A binder at this site on an Actinomycetes octanoyltransferase faced a mixed chemical surface: valine and isoleucine side chains lay beside the polar backbone of a strand and among loops rich in lysine, arginine and glycine. Covering nonpolar surface releases water, but any polar group buried along with it needs a new partner.

Target sequence: MLDVIRLGFSEPLPGGDRHREFGLPPGPVDYRAAWSLQRELHAEVVAGTRPDTLLLLEHQPVYTAGKLTRDQERPRDGAEVVDIDRGGKITWHGPQQLVGYPLVKLPIPIDVVGFVRDLERTIMAVCDAVGVRTVPVKGRSGVWVTPQDEAARKVCAIGMRVSKRATMHGFALNCANDLSWAQNVIPCGIDDAGVTSLSREAGRRIAVADVVDLAAEAMSELVAHRTGATRYDANGGHGRSIDSMERRDEEASG

Starting minibinder, 89 residues: MEEEFRKLFEENANIDPEELKQAIIKRMKELGVKHEKVLDNLEAYLNEFLEFVNLVDEEGEIEEDLFAELIYDLVKFYNKAMKLQKEEQ

A model of the two together, with the target as the first chain:
Amino acid sequence: MLDVIRLGFSEPLPGGDRHREFGLPPGPVDYRAAWSLQRELHAEVVAGTRPDTLLLLEHQPVYTAGKLTRDQERPRDGAEVVDIDRGGKITWHGPQQLVGYPLVKLPIPIDVVGFVRDLERTIMAVCDAVGVRTVPVKGRSGVWVTPQDEAARKVCAIGMRVSKRATMHGFALNCANDLSWAQNVIPCGIDDAGVTSLSREAGRRIAVADVVDLAAEAMSELVAHRTGATRYDANGGHGRSIDSMERRDEEASG
Amino acid sequence: MEEEFRKLFEENANIDPEELKQAIIKRMKELGVKHEKVLDNLEAYLNEFLEFVNLVDEEGEIEEDLFAELIYDLVKFYNKAMKLQKEEQ
Repeated sequence: MLDVIRLGFSEPLPGGDRHREFGLPPGPVDYRAAWSLQRELHAEVVAGTRPDTLLLLEHQPVYTAGKLTRDQERPRDGAEVVDIDRGGKITWHGPQQLVGYPLVKLPIPIDVVGFVRDLERTIMAVCDAVGVRTVPVKGRSGVWVTPQDEAARKVCAIGMRVSKRATMHGFALNCANDLSWAQNVIPCGIDDAGVTSLSREAGRRIAVADVVDLAAEAMSELVAHRTGATRYDANGGHGRSIDSMERRDEEASG
Repeated sequence: MEEEFRKLFEENANIDPEELKQAIIKRMKELGVKHEKVLDNLEAYLNEFLEFVNLVDEEGEIEEDLFAELIYDLVKFYNKAMKLQKEEQ
């Protein structure tokens, strides 16, 4: 059973008072405070003293640099960067970006890449539910929009870490957040790809409030399938991760 | 060949993921993997796996379940390469 915890948001949301349980103020969450909380809750999930948990929040404005970030990709104006232990490169968080941190114990056999593919598909379903069609891009994690004659644009960044069979970090879905931050960095280390938001693609405001319930439900379904809440074998209940693994095996075979 | 890869990881525990990836690919070639398509798929797999995984924890100890996952997958790539190379001979 996934415990979905709605921490802090730029606009009031139902069930958004659980920040008090952790001594956090209301509103967008300080990144370092959320990171410390992630580490604490991750350890409890690993120890089995806390159920699988999903943190949903917005952050105060911040750049974060994952393990693969190169110096030239950092903000040109000297803005503060938090160096962190997730995979990936530089990204940004701020108001009206929905951040989700699954702290989930993975079953054995572990399928780390399959979990990332499932997360991508889950967020793609959320985007579709609000009228924004998205795709994965081979070789690039995240959720993207690929206009026919234009470069791909990322609508959701995914940066994750697995330690002791449990996940940390997760996804950042651009809803109605400011996108001007991208002019200051090379997002994901790829200067031929852009960023976008649900609001920009839809031509109307799509706020975190419009997607947070959808994300909570979709993530609960993902976790239920992956933690063995169903009795189906992976062929029936985990087809997305199996399909991803079989495709790679097929390519290795071919 | 778990022991050979465990030794490789212990010797390379503190190097960056790109260097570890190249060391793994080099060892697979030394073990006889020559099939270019399999090697390309191996590199793509390693790029994603190592992006999301630390094989060594904060205490310097190997994450055994993640190491086992990696070894299992490397054996699959090896066996596939050997099968294809035999069929082409």

All structures and binding outcomes here came from computational prediction, and none was measured. Each mutant was made from the running best, initially the starting design, and compared with it. Changes always refer to binder residues.

## Mutant 1: D57F and L66M

D57F replaced a loop aspartate that formed a salt bridge with target K164, and L66M replaced a helix 4 leucine resting against target I110 and V162. The computed outcome was strongly negative for binding. The mutant could not be placed reliably on the target. Losing the charge pair or the leucine's fit may have been responsible, and neither change was kept.

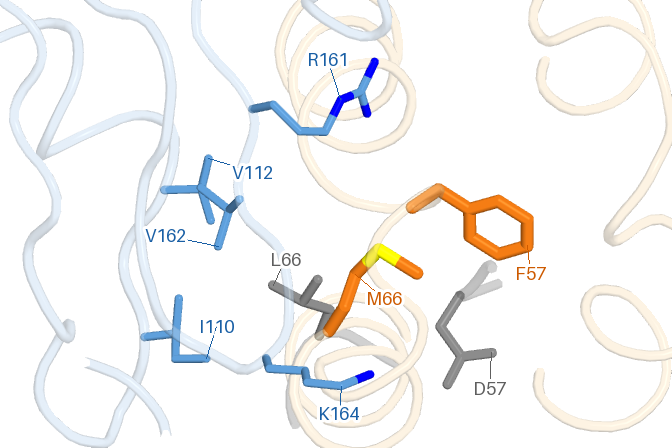
L66M and D57F laid onto the earlier design's pose near target I110, V162 and K164, with old side chains gray, new ones orange and target residues blue. Only one of the repeated predictions is pictured each time, with dashes for its possible hydrogen bonds; the text follows the consensus of the predictions, so the two can differ.

## Mutant 2: K37Y and E63G

K37Y altered a helix 3 lysine with no lasting target contact. E63G removed a loop glutamate that hydrogen-bonded to target S163 and the backbone of K164. This mutant was predicted to bind far more weakly than the running best and was dropped. Its position on the target was uncertain. Glycine may have both removed an anchor and loosened the loop, though K37Y could have contributed.

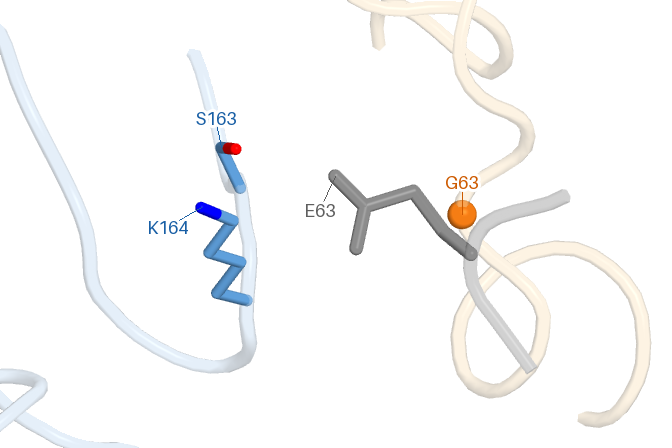
E63G beside target S163 and K164.

## Mutant 3: E48I

Binder E48, in helix 3, lay against target V113 and formed a salt bridge with R117. With E48I, predicted binding improved. The binder shifted, and the isoleucine settled among target V113, V116, R117, G139, R140 and S141. Binder N41 and A44 reached target K138, while binder N54 and E63 lost some contacts. A branched nonpolar side chain probably suited this recess better than a carboxylate, which is costly to bury. E48I was carried forward.

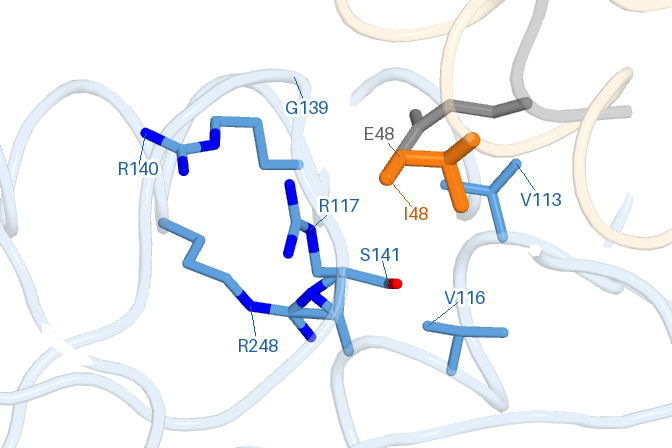
E48I among target V113, V116, R117 and G139 to S141.

## Mutant 4: Y72S

Y72S shortened a helix 4 tyrosine that had no consistent contact with the target. The serine form was expected to grip less tightly and was set aside. Serine found no partner either, and binder E69 lost its hydrogen bond to the backbone of target D111. Direct contacts did not explain the result, though serine's poor helix-forming tendency might.

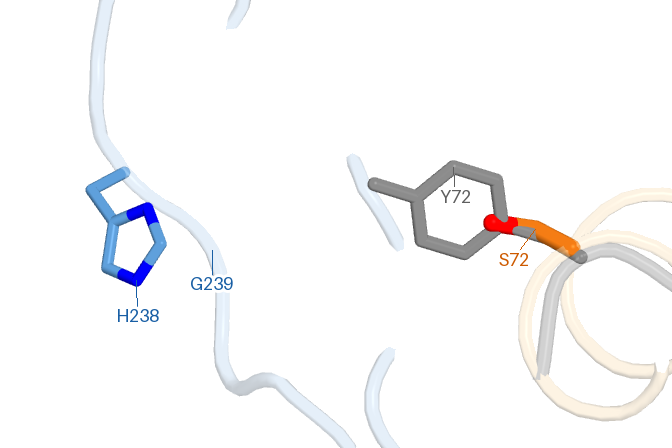
Y72S near target H238 and G239.

## Mutant 5: E51I and K80L

E51I replaced a helix 3 glutamate that touched target L68 and G88 and hydrogen-bonded to S141. K80L altered a helix 4 lysine without a regular target partner. With both present, modelled binding appeared greatly diminished, and neither was kept. Binder I51 met target G87 through packing and a backbone hydrogen bond, while binder L80 remained unengaged. Losing the bond to target S141 was a plausible cost, but this pair could not apportion the effect.

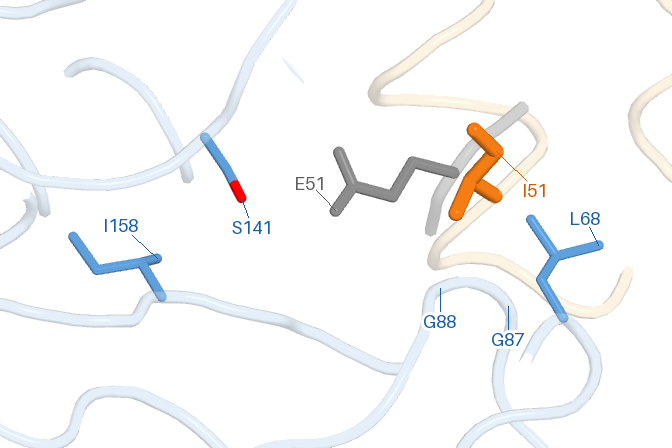
E51I with target L68, G87, G88 and S141.

## Mutant 6: F52H

Binder F52, at the end of helix 3, nestled against target V116, S141 and strand residues I158 to M160. The F52H mutant was predicted to associate more readily than the running best. Histidine preserved most of that packing and added hydrogen bonds to target S141 and the M160 backbone, while its own backbone paired with that of target V162. The pocket apparently favored a ring that could also satisfy its polar groups. F52H joined E48I in the running best.

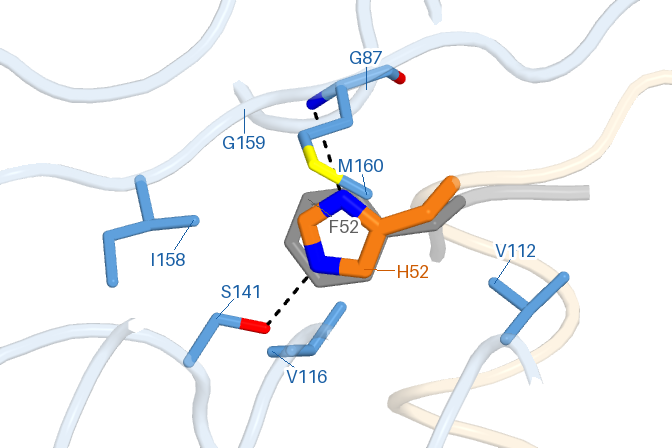
F52H among target V116, S141, I158, G159 and M160.

## Mutant 7: V53D

Binder V53, in the loop after helix 3, leaned on target V112 and hydrogen-bonded through its backbone to target K67. V53D was computed to be negative for binding and was not kept. The aspartate only grazed target V112 and V162, and the backbone bond disappeared. A charge was probably a poor match for these valines.

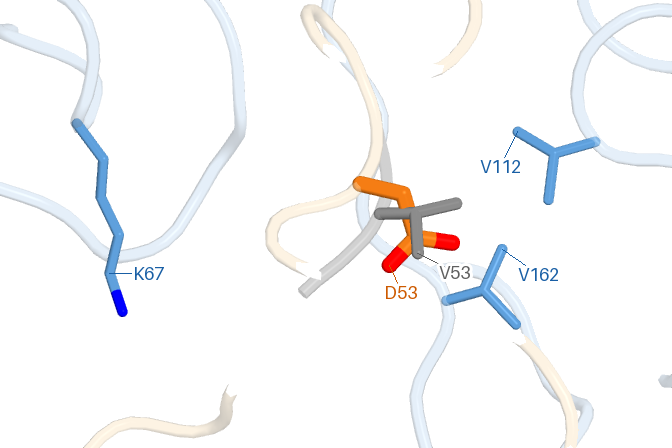
V53D near target K67, V112 and V162.

## Mutant 8: A44N and D65W

A44N enlarged a helix 3 alanine touching target K138, and D65W replaced a helix 4 aspartate lying against target I110 and R165. The mutant and the running best were predicted to bind about equally, so neither change was retained. The asparagine touched target K138 and G139, and the tryptophan met target I108 and R165. The extra bulk may have added little, or the two effects may have cancelled.

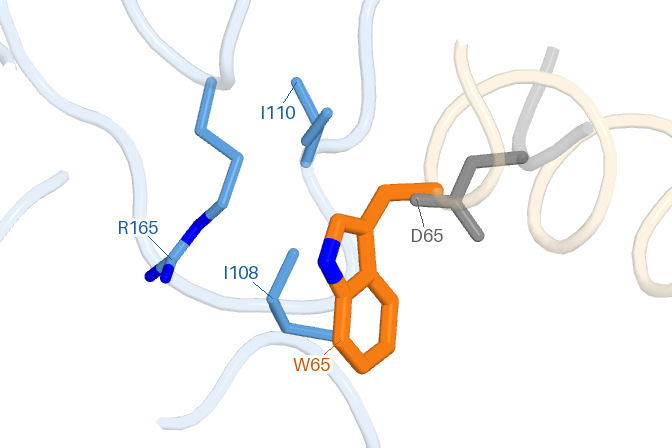
D65W beside target I108, I110 and R165.

## Mutant 9: K76Y

Binder K76, in helix 4, formed a salt bridge with target D249. In terms of modelled binding, K76Y was an improvement. The tyrosine rested on target I242, and elsewhere binder F49 gained contact with target V112 and binder E63 with target S163. Covering a nonpolar side chain was plausibly worth more than an ion pair competing with water. K76Y was carried forward.

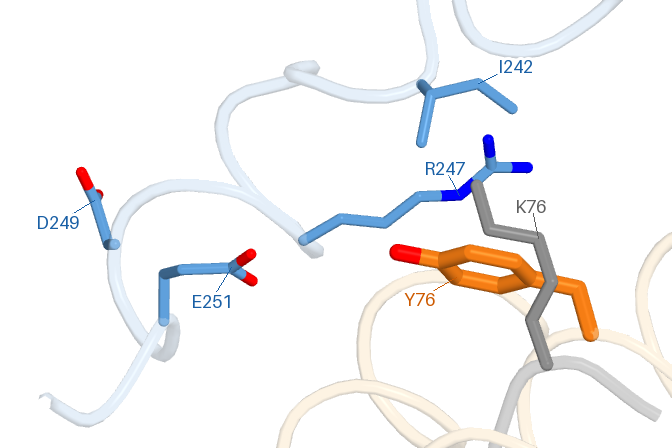
K76Y with target I242 and D249.

## Mutant 10: E51I

E51I was next made alone. The glutamate now touched target L68, G87 and G88, and hydrogen-bonded to S141 and the G88 backbone. The isoleucine form was predicted to hold the target less tightly and was discarded. It merely brushed target G87 and M160, and binder L50 and V53 lost their backbone bonds to target K67. Unlike binder position 48, this one seemed to need glutamate's hydrogen bonds, perhaps also to keep its neighbors seated.

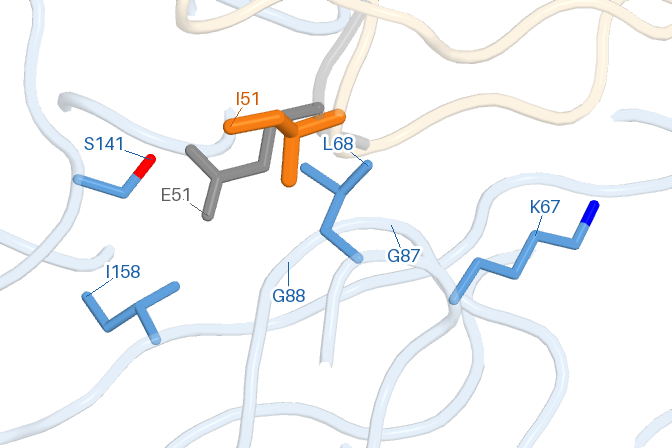
E51I near target K67, L68, G87, G88 and S141.

## Mutant 11: A44V and L66K

A44V altered the alanine beside target K138, and L66K replaced the leucine against target I110 and V162. In their presence, computed binding appeared sharply diminished, and both were dropped. The valine touched target K138, G139 and M245, while the lysine traded leucine's packing for a hydrogen bond to the target V162 backbone. Placing a charge on a nonpolar patch was a likely cost, although valine, a weaker helix former than alanine, could have shared the blame.

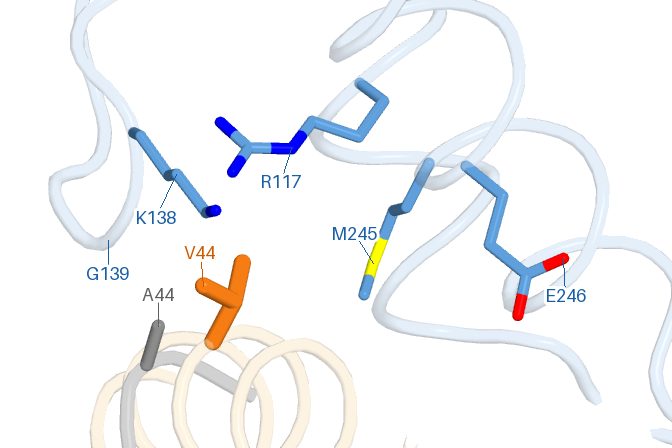
A44V beside target K138, G139 and M245.

## Mutant 12: I48A

I48A trimmed the isoleucine lodged between target V113, V116 and R117 and the G139 to S141 loop. This mutant was expected to associate far less readily than the running best, so isoleucine stayed. Alanine reached only target V113. The earlier gain from E48I therefore probably depended on filling the recess, beyond simply removing a charge.

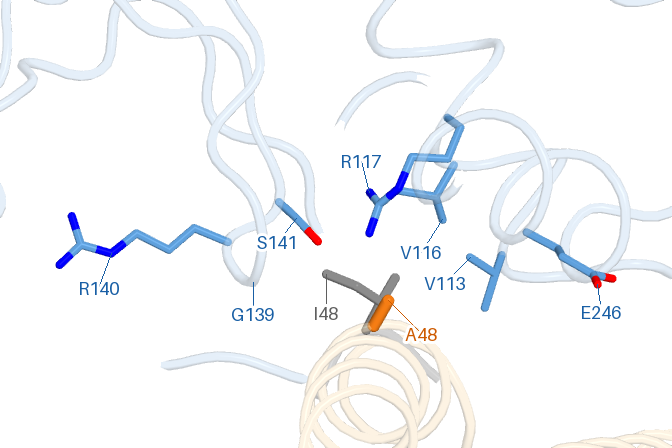
I48A among target V113, V116, R117 and G139 to S141.

## Mutant 13: E18A

Binder E18, in helix 2, made only glancing contact with target R70. The computed effect of E18A on binding was essentially flat, and it was not adopted. Alanine had no persistent target contact, and binder D16 lost its salt bridge to target R70, suggesting that this edge of the interface contributed little.

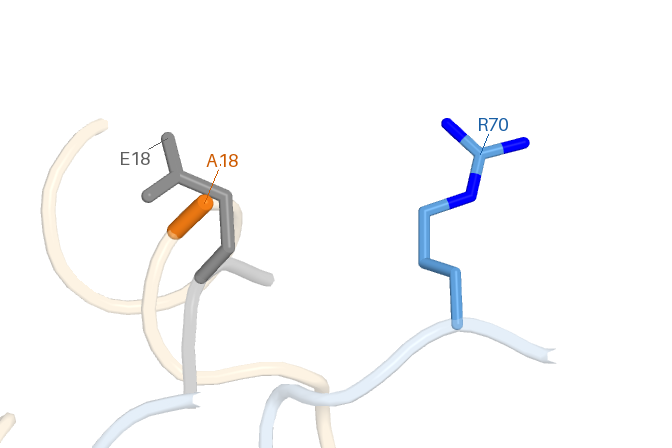
E18A near target R70.

## Mutant 14: D40E

Binder D40, in helix 3, formed a salt bridge with target K138. The D40E mutant was predicted to bind about as well as the running best, which stayed in place. The longer glutamate scarcely reached the lysine, so that salt bridge appeared dispensable.

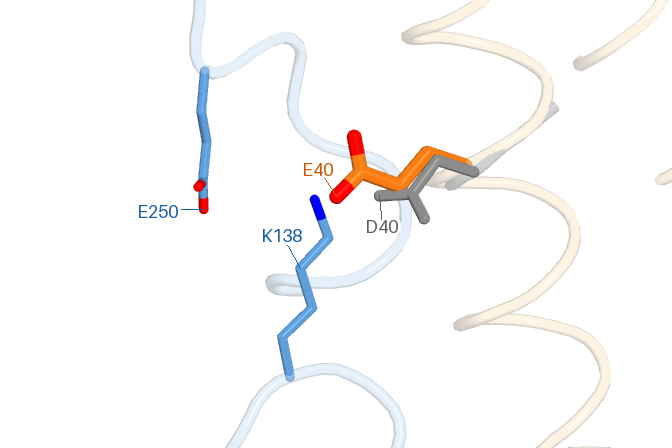
D40E with target K138 and E250.

## Mutant 15: E63R

E63R reversed the charge of the loop glutamate that hydrogen-bonded to target S163 and the K164 backbone. Predicted binding was impaired, and the change was not kept. Arginine bonded to the target V162 backbone instead and sat close to target R161. Repulsion between the arginines, along with loss of the original bonds, probably outweighed the new contact.

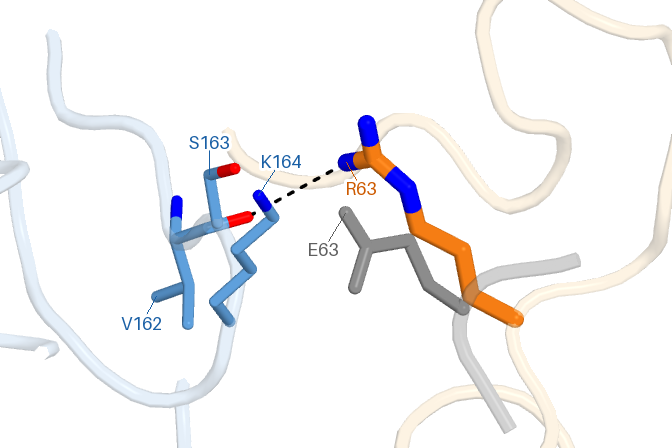
E63R beside target V162, S163 and K164.

## Mutant 16: F9L and Y72M

F9L altered a helix 1 phenylalanine with no sustained target contact, and Y72M replaced the helix 4 tyrosine, which by now rested on target R240. This form was modelled as gripping the target more tightly, and both changes were kept. Neither new side chain consistently touched the target, and binder L66 lost contact with target V162, so the contacts did not explain the gain. Either change might have improved the binder's own fold. Methionine, unlike the serine tried earlier, favors helices.

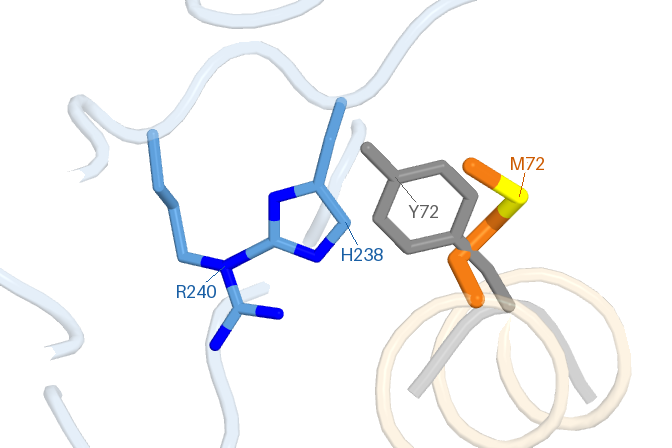
Y72M near target H238 and R240.

## The overall best and what the target favored

Mutant 16 was the overall best, carrying F9L, E48I, F52H, Y72M and K76Y. It was predicted to bind far better than the starting design, with a confidently modelled interface.

Final sequence: MEEEFRKLLEENANIDPEELKQAIIKRMKELGVKHEKVLDNLEAYLNIFLEHVNLVDEEGEIEEDLFAELIMDLVYFYNKAMKLQKEEQ

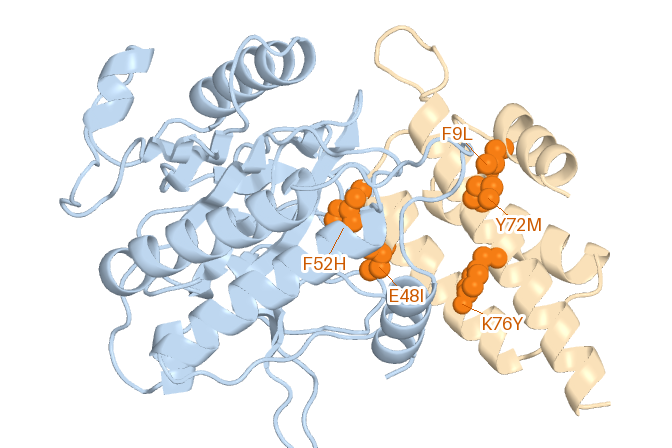
The final complex, with the target pale blue, the binder pale orange and side chains that differ from the start as orange spheres.

The predictions favored an interface centered on binder helix 3 and the following loop. Position 48 did best with a bulky nonpolar side chain filling the recess by target V113 and V116. Position 51 favored glutamate bonded to target G88 and S141, and position 52 a histidine that both packed and hydrogen-bonded against the target strand. In the binder loop, nonpolar V53 suited target V112, and acidic E63 suited target S163 and the K164 backbone. On helix 4, the predictions favored tyrosine at 76 against target I242 and, less certainly because it was never changed alone, leucine at 66 against target I110.

The predictions argued against shrinking binder position 48, making 51 nonpolar, putting an acid at 53, reversing the charge at 63 or placing serine at 72. Salt bridges from binder positions 40, 48 and 76 appeared expendable, whereas close nonpolar packing and hydrogen bonds to the target's serines and backbone appeared worth preserving.